# Substitutions in a minibinder against a Gilliamella glycosyltransferase

The target was a glycosyltransferase from Gilliamella, possibly just one domain of it.

Target sequence: MFNAEDFIESKKTIVNNLVPYCSTLHIALGFDDNYALPAGITILSVINNTPNYNLHFHLFVDKVSNSNIDKFKQLANDKIAITLYTINSTV

Starting minibinder: GYAKVEDFRLKDGSVLRLPLPPPYAYVRVRYDDDDDIYYAVVIFSSDDFSEEKKEAIAEAAEEAAFS

The predicted pose of the binder on its target:
Amino acid sequence: MFNAEDFIESKKTIVNNLVPYCSTLHIALGFDDNYALPAGITILSVINNTPNYNLHFHLFVDKVSNSNIDKFKQLANDKIAITLYTINSTV
Amino acid sequence: GYAKVEDFRLKDGSVLRLPLPPPYAYVRVRYDDDDDIYYAVVIFSSDDFSEEKKEAIAEAAEEAAFS
Repeated sequence: MFNAEDFIESKKTIVNNLVPYCSTLHIALGFDDNYALPAGITILSVINNTPNYNLHFHLFVDKVSNSNIDKFKQLANDKIAITLYTINSTV
Repeated sequence: GYAKVEDFRLKDGSVLRLPLPPPYAYVRVRYDDDDDIYYAVVIFSSDDFSEEKKEAIAEAAEEAAFS
């Protein structure tokens, strides 16, 4: 019986200037550092294939390096919001 | 490369494509008519995330989409 709040250690939203007249598609990805590259490829593909929506990516990361985190942060702009959730690996 | 692509038709007629690299993708896509919200959950589990962990992420993602 898990409460989602007990599972999430921290949350940080990178961008908040999404275009208000576009619908927003919410895409959550959960991954560890070994899968940060595949996750990034999925994110880029969705961005390239979904130009008419705001995209809000919710990244639930487990021990992902700061270098990979910085790469994800660079994707944010006025059509792409990024929220990083650090997950508790022991729950 | 990718072993599977999930296609979902959006209200404007375009298609959301979710490339799913092998071997450990968990995917859930939903559309809520009442709030006009699409959300998708994709989990890449190289360390074999437990089913409880996957469900907790999916629940948190759903809550975030509706908040």

All structures and outcomes below were computed from models of the interface, and none was measured.

## 1. V42A

The binder's Val42 sat in its fourth strand, making backbone hydrogen bonds to target Ala28 and Gly30 and packing against Leu29. Predicted binding was unaffected by the substitution, so the starting design remained the incumbent, the best design so far.

Alanine lost the Leu29 contact but kept the hydrogen bonds, suggesting that strand pairing mattered more here than side-chain bulk.

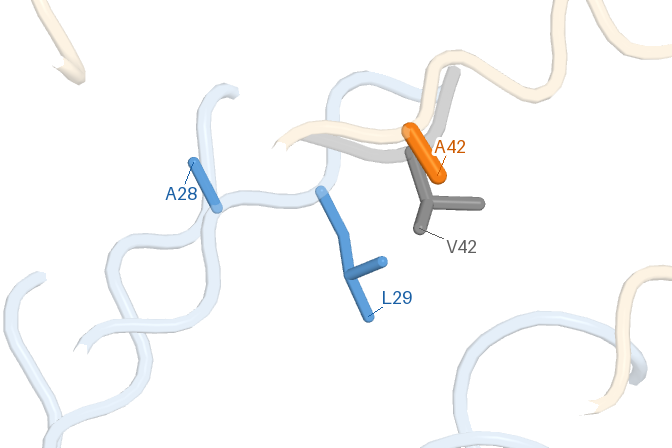
V42A beside target Ala28 and Leu29, with the old side chain in gray, the new one in orange and target residues in blue. Throughout, dashed lines are the polar contacts of just the one model drawn; the text follows the consensus of the predictions, so the two can differ.

## 2. P22G

Pro22, in a binder loop, only grazed target Tyr35. The variant was expected to bind about as well as the incumbent and was not kept.

Glycine made no lasting contact. There was little packing to lose, and the neighboring prolines may have held the loop in shape.

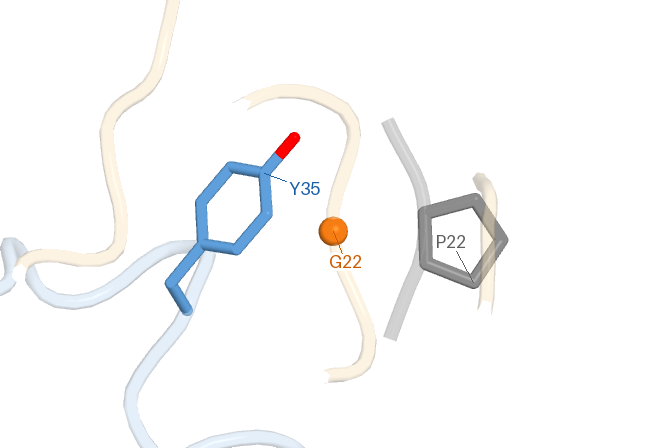
P22G with target Tyr35.

## 3. K11W

The binder's loop residue Lys11 brushed target Tyr53. The prediction classed the substitution as affinity-preserving, and the incumbent stayed.

Tryptophan found no stable partner, and the binder's Val41, Val42 and Phe44 lost some packing. A large ring apparently offered nothing at this peripheral position.

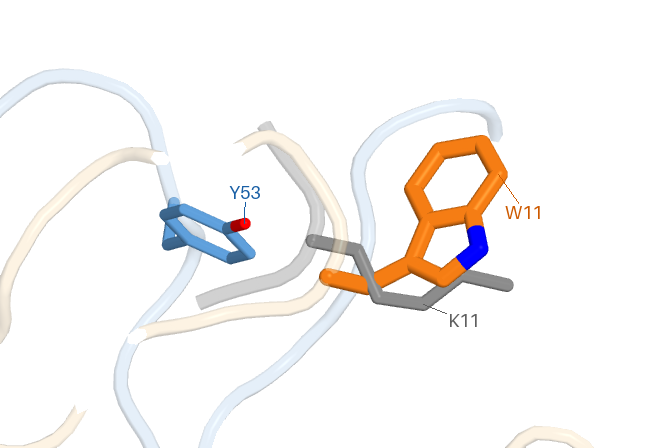
K11W with target Tyr53.

## 4. Y39L

Tyr39, in the binder's fourth strand, lay against target His26. The computed call was that binding went up, and Y39L became the incumbent.

Leucine still packed on His26. Elsewhere, binder Leu10 reached target Thr50, Leu16 reached Ile27, and the Arg17 backbone bonded to Ser45, although binder Tyr38 left Leu25. The smaller side chain may have let the binder's first two strands settle closer to the target.

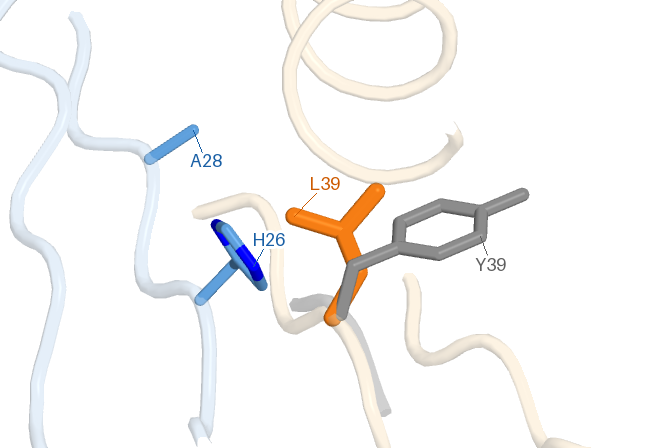
Y39L with target His26 and Ala28.

## 5. I43D

Ile43, further along the same binder strand, covered target Gly30. The substitution loosened the predicted hold on the target and was dropped.

Aspartate scarcely reached Gly30, and the binder's Leu10, Leu16 and Phe49 lost contacts, despite gains at Lys53 and Ala56. A short, charged group was probably a poor cover for glycine, and aspartate is also a weak strand former.

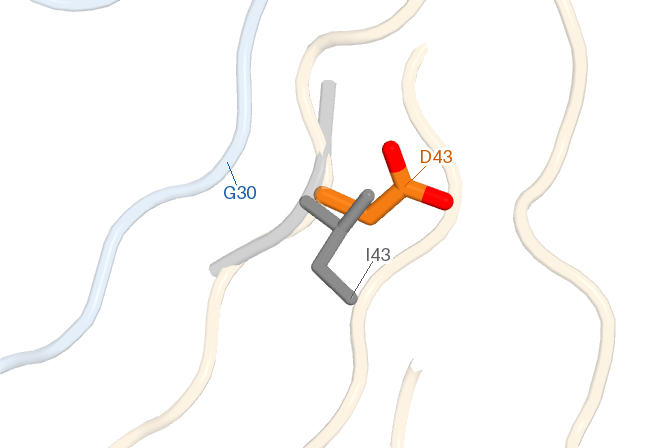
I43D with target Gly30.

## 6. L16I

Leu16, in the binder's second strand, packed against target Ile27 and Val46. Modelled binding was diminished by the substitution, so leucine stayed.

Isoleucine touched target Leu25 and Thr50 instead, while binder Leu10 lost Thr50. New hydrogen bonds elsewhere did not make up the difference. Since the two residues are isomers, shape was the likely cause: branching nearer the backbone seemed to fit this patch less well.

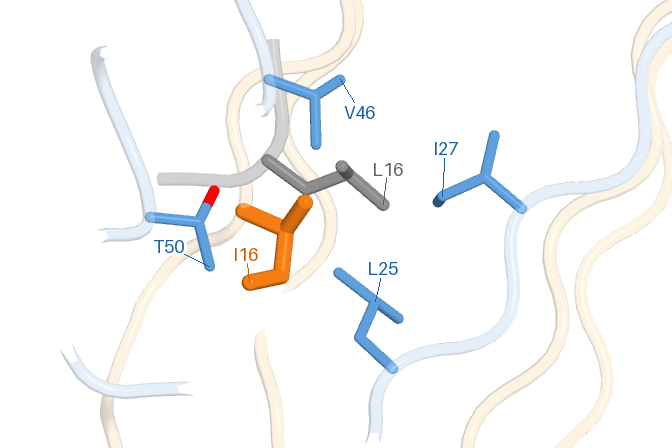
L16I with target Leu25, Ile27, Val46 and Thr50.

## 7. A65G

Ala65, near the end of the binder's helix, rested on target His26. The variant was predicted to bind far less tightly than the incumbent and was rejected.

Glycine made no steady contact, and the strand pairing shifted: binder Tyr38 lost its backbone bond to His26, while Ile37 paired with target Thr24 and His26. Leu10 and Leu16 also lost packing. The alanine methyl may have both steadied the helix and positioned it over the pairing strands.

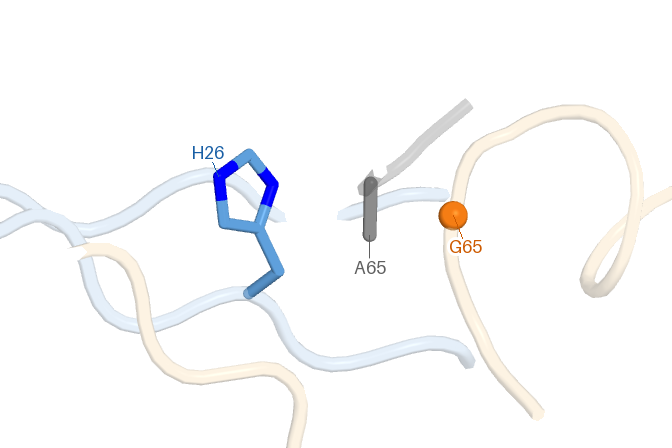
A65G with target His26.

## 8. F49M

Phe49, in the loop before the binder's helix, touched target Gly30, Phe31, Asp62 and Ile87. The substitution was computed to be affinity-neutral and was not adopted.

Methionine held none of those contacts, and binder Phe44 lost target Pro38. The contacts did not explain why this cost so little.

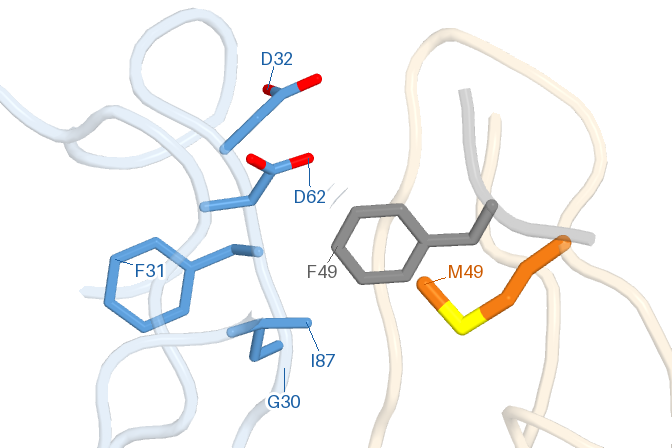
F49M with target Gly30, Phe31, Asp32, Asp62 and Ile87.

## 9. R17M

Arg17, in the binder's second strand, hydrogen-bonded through its backbone to target Ser45. Here the predicted binding went down, and arginine was retained.

Methionine packed on target Asn49, but the Ser45 bond disappeared, along with packing by binder Leu10, Leu16 and Pro19. Methionine offers the same backbone groups, so the loss probably reflected a shift of the whole strand.

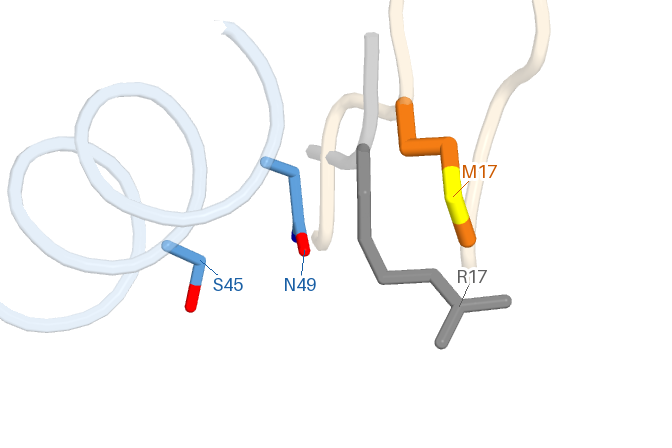
R17M with target Ser45 and Asn49.

## 10. A40Y

The binder's Ala40, in the fourth strand, paired through its backbone with target His26 and Ala28. Tyrosine left the modelled grip looser than the incumbent's and was discarded.

The pairing survived, but the ring added no steady packing, and the binder contacts that had arrived with Y39L, at Leu10, Leu16 and Arg17, vanished. The extra bulk may have pushed those strands away.

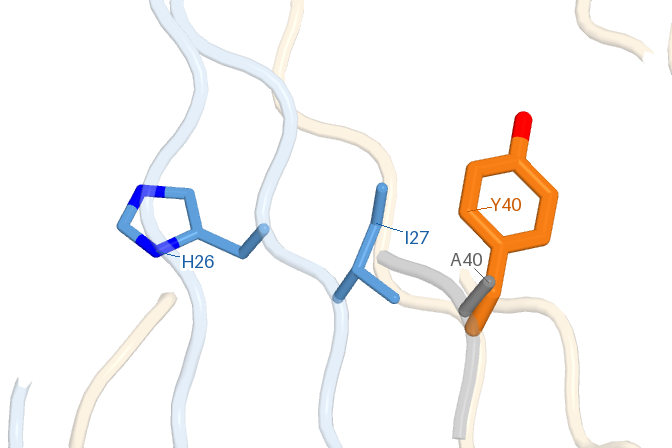
A40Y with target His26 and Ile27.

## 11. I57L

Ile57, in the binder's helix, packed against target Phe60 and Ile87. Computed binding was essentially unchanged, and the incumbent stood.

Leucine kept Phe60 and exchanged Ile87 for Phe7. Binder Lys53 and Ala56 gained target Phe2, while Leu16, Ile43 and Phe44 lost packing. This aromatic surface seemed to accept either isomer, with gains and losses roughly cancelling.

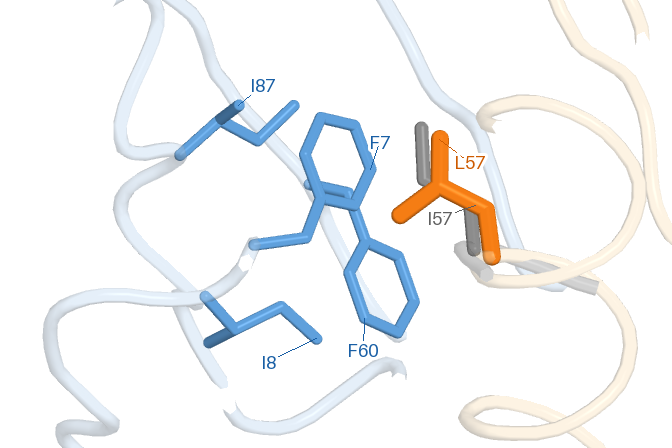
I57L with target Phe7, Ile8, Phe60 and Ile87.

## 12. I37Q

Ile37, in the loop entering the binder's fourth strand, packed on target Leu25. The prediction marked the substitution as affinity-lowering, so it was not carried forward.

Glutamine hydrogen-bonded to target His26 instead, and binder Leu10, Leu16 and Arg17 lost contacts. The new polar bond apparently could not replace nonpolar packing against Leu25.

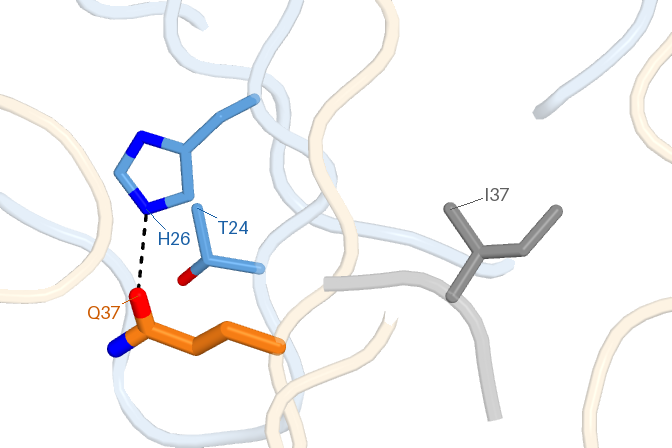
I37Q with target Thr24 and His26, the old binder overlaid on the new pose.

## 13. K53Y

Lys53, in the binder's helix, lay against target Phe7 and Ile87. The predicted call was flat, leaving the incumbent in place.

Tyrosine kept both contacts and extended to target Asn88 and Ser89, but binder Phe49 lost Gly30 and Ile87. The ring may simply have gained packing at its neighbor's expense.

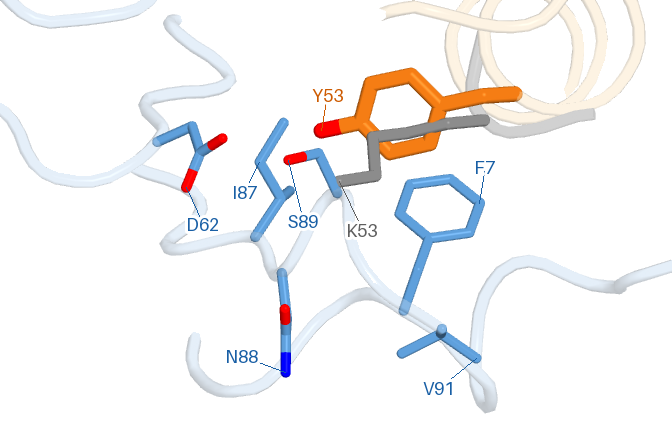
K53Y with target Phe7, Asp62, Ile87, Asn88, Ser89 and Val91.

## 14. K53Q

The same binder lysine, packed on target Phe7 and Ile87, was next replaced with glutamine. This tightened the predicted hold, and Y39L/K53Q became the incumbent.

Glutamine packed on target Phe2 and Phe7 and hydrogen-bonded to the backbone of Ser89 and Val91. Binder Phe49, Ala56 and Ile57 also gained contacts with those phenylalanines, though some packing on Gly30 and Phe31 was lost. The amide probably anchored the end of the target chain in a way that tyrosine's packing alone did not.

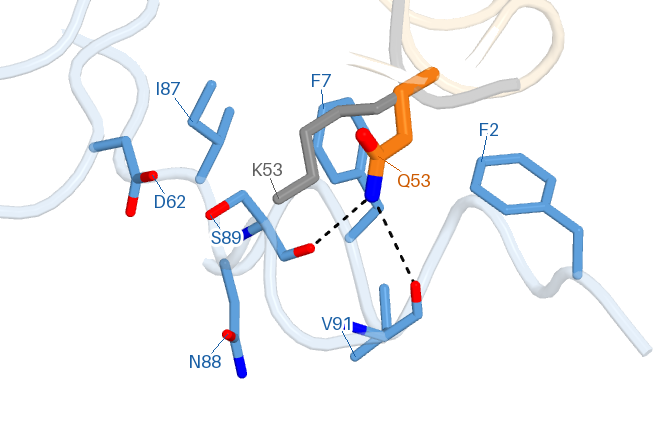
K53Q with target Phe2, Phe7, Asp62, Ile87, Asn88, Ser89 and Val91.

## 15. D35G

Asp35, in a binder loop, had no persistent contact with the target. Predicted binding was unaffected by glycine, which was not kept.

Glycine also stayed clear of the target, and no other contact changed. The interface seemed indifferent to this charge.

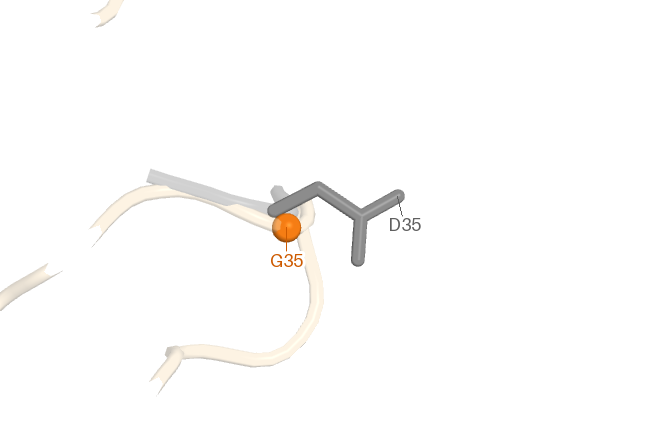
D35G, with no target residue near enough to draw.

## 16. A25P

The binder's Ala25 was another loop residue without a steady target contact. The variant was expected to bind more tightly than the incumbent, and Y39L/K53Q/A25P took over.

Proline did not engage the target either, and binder Phe44 lost target Thr42, so contacts did not account for the gain. Proline restricts backbone motion and may have stiffened the loop in a useful conformation.

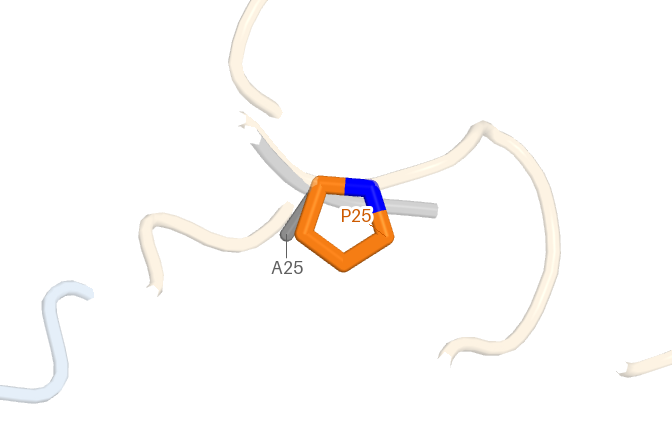
A25P, with no target residue within drawing range.

## 17. A65N

The binder's helical Ala65, still resting on target His26, was changed to asparagine. The model rated this affinity-lowering, and alanine stayed.

Asparagine kept the packing and added a hydrogen bond to His26, while binder Val42 lost target Leu29. Glycine and asparagine both form helices less readily than alanine, which could explain why both fared worse despite such different contacts.

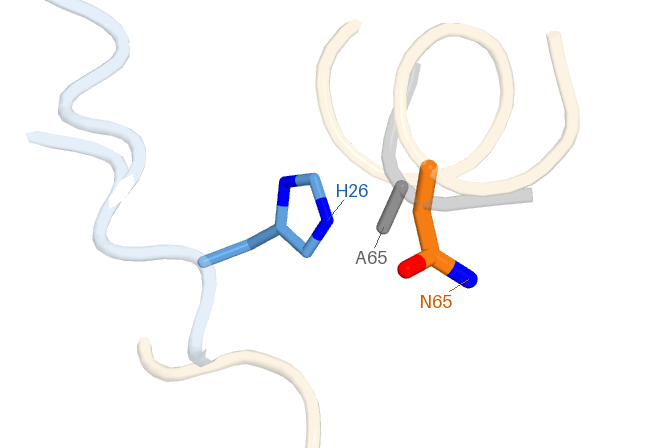
A65N with target His26.

## 18. V27A

Val27, in the binder's third strand, made no lasting contact with the target. By the computed call, binding fell, and the substitution was dropped.

Alanine made no contact either, but binder Asp36 lost its hydrogen bond to target Tyr53, and Ile37 lost Leu25. Valine may have supported the sheet that presented those residues.

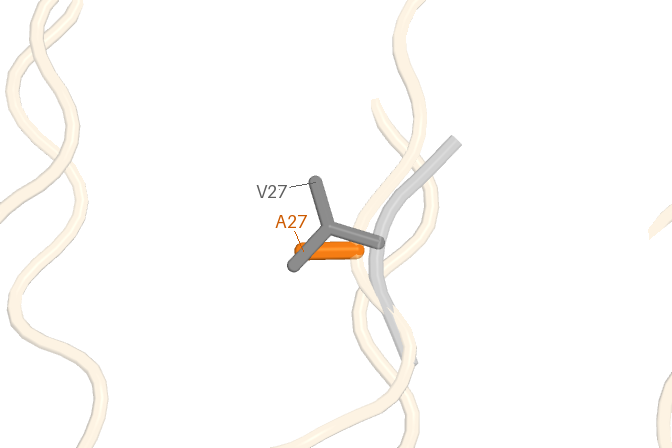
V27A, with no target residue close enough to show.

## 19. L10N

Leu10, in the binder's first strand, packed on target Thr50 and Tyr53. Asparagine left the predicted hold far looser and was rejected.

It hydrogen-bonded to Tyr53 but gave up the packing. Binder Asp12 lost its contacts with target Asn52 and Tyr53, and Asp36 lost its Tyr53 bond. Leucine had probably provided a nonpolar seat for the tyrosine ring, helping to organize the surrounding polar contacts.

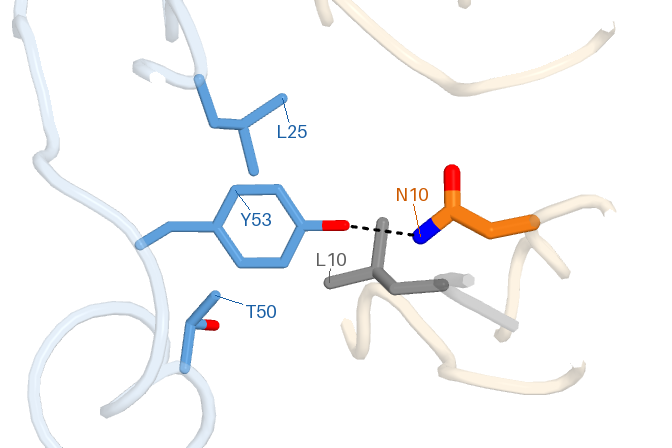
L10N with target Leu25, Thr50 and Tyr53.

## The best design and what the predictions favored

The best design was Y39L/K53Q/A25P, predicted to bind far better than the start, with a confidently modelled interface.

Final sequence: GYAKVEDFRLKDGSVLRLPLPPPYPYVRVRYDDDDDIYLAVVIFSSDDFSEEQKEAIAEAAEEAAFS

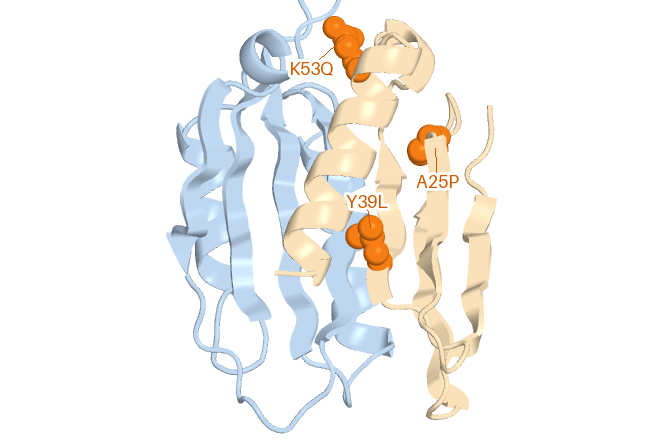
The final complex, with the target in pale blue, the binder in pale orange and the side chains changed from the start as orange spheres.

The predictions favored a binder that paired with the target's strand, using the backbones of binder residues 38, 40, 42 and 44 against target His26, Ala28 and Gly30. Along that strand, they preferred leucine to tyrosine at 39, a small residue at 40 and a nonpolar one at 43, while 42 accepted valine or alanine. Binder Phe44 and the prolines at 19, 21 and 23 covered the target surface from Tyr35 to Ser45, although these were never varied.

On one flank, the models favored nonpolar side chains: binder Leu10 on target Thr50 and Tyr53, Leu16 on Val46, and Ile37 on Leu25, with arginine preferred to methionine at 17. On the other, they favored a helix lying across target Phe2, Phe7 and Phe60, with glutamine at binder position 53 to bond to exposed backbone, isoleucine or leucine at 57, and alanine at 65 against target His26. Away from the interface, binder Pro25 and Val27 were preferred to alanine, perhaps for supporting the fold.

The changes to avoid, on these predictions, were trading nonpolar packing for a hydrogen bond at 10 or 37, altering the branching at 16, adding bulk at 40, placing aspartate at 43, and putting a poor helix former at 65.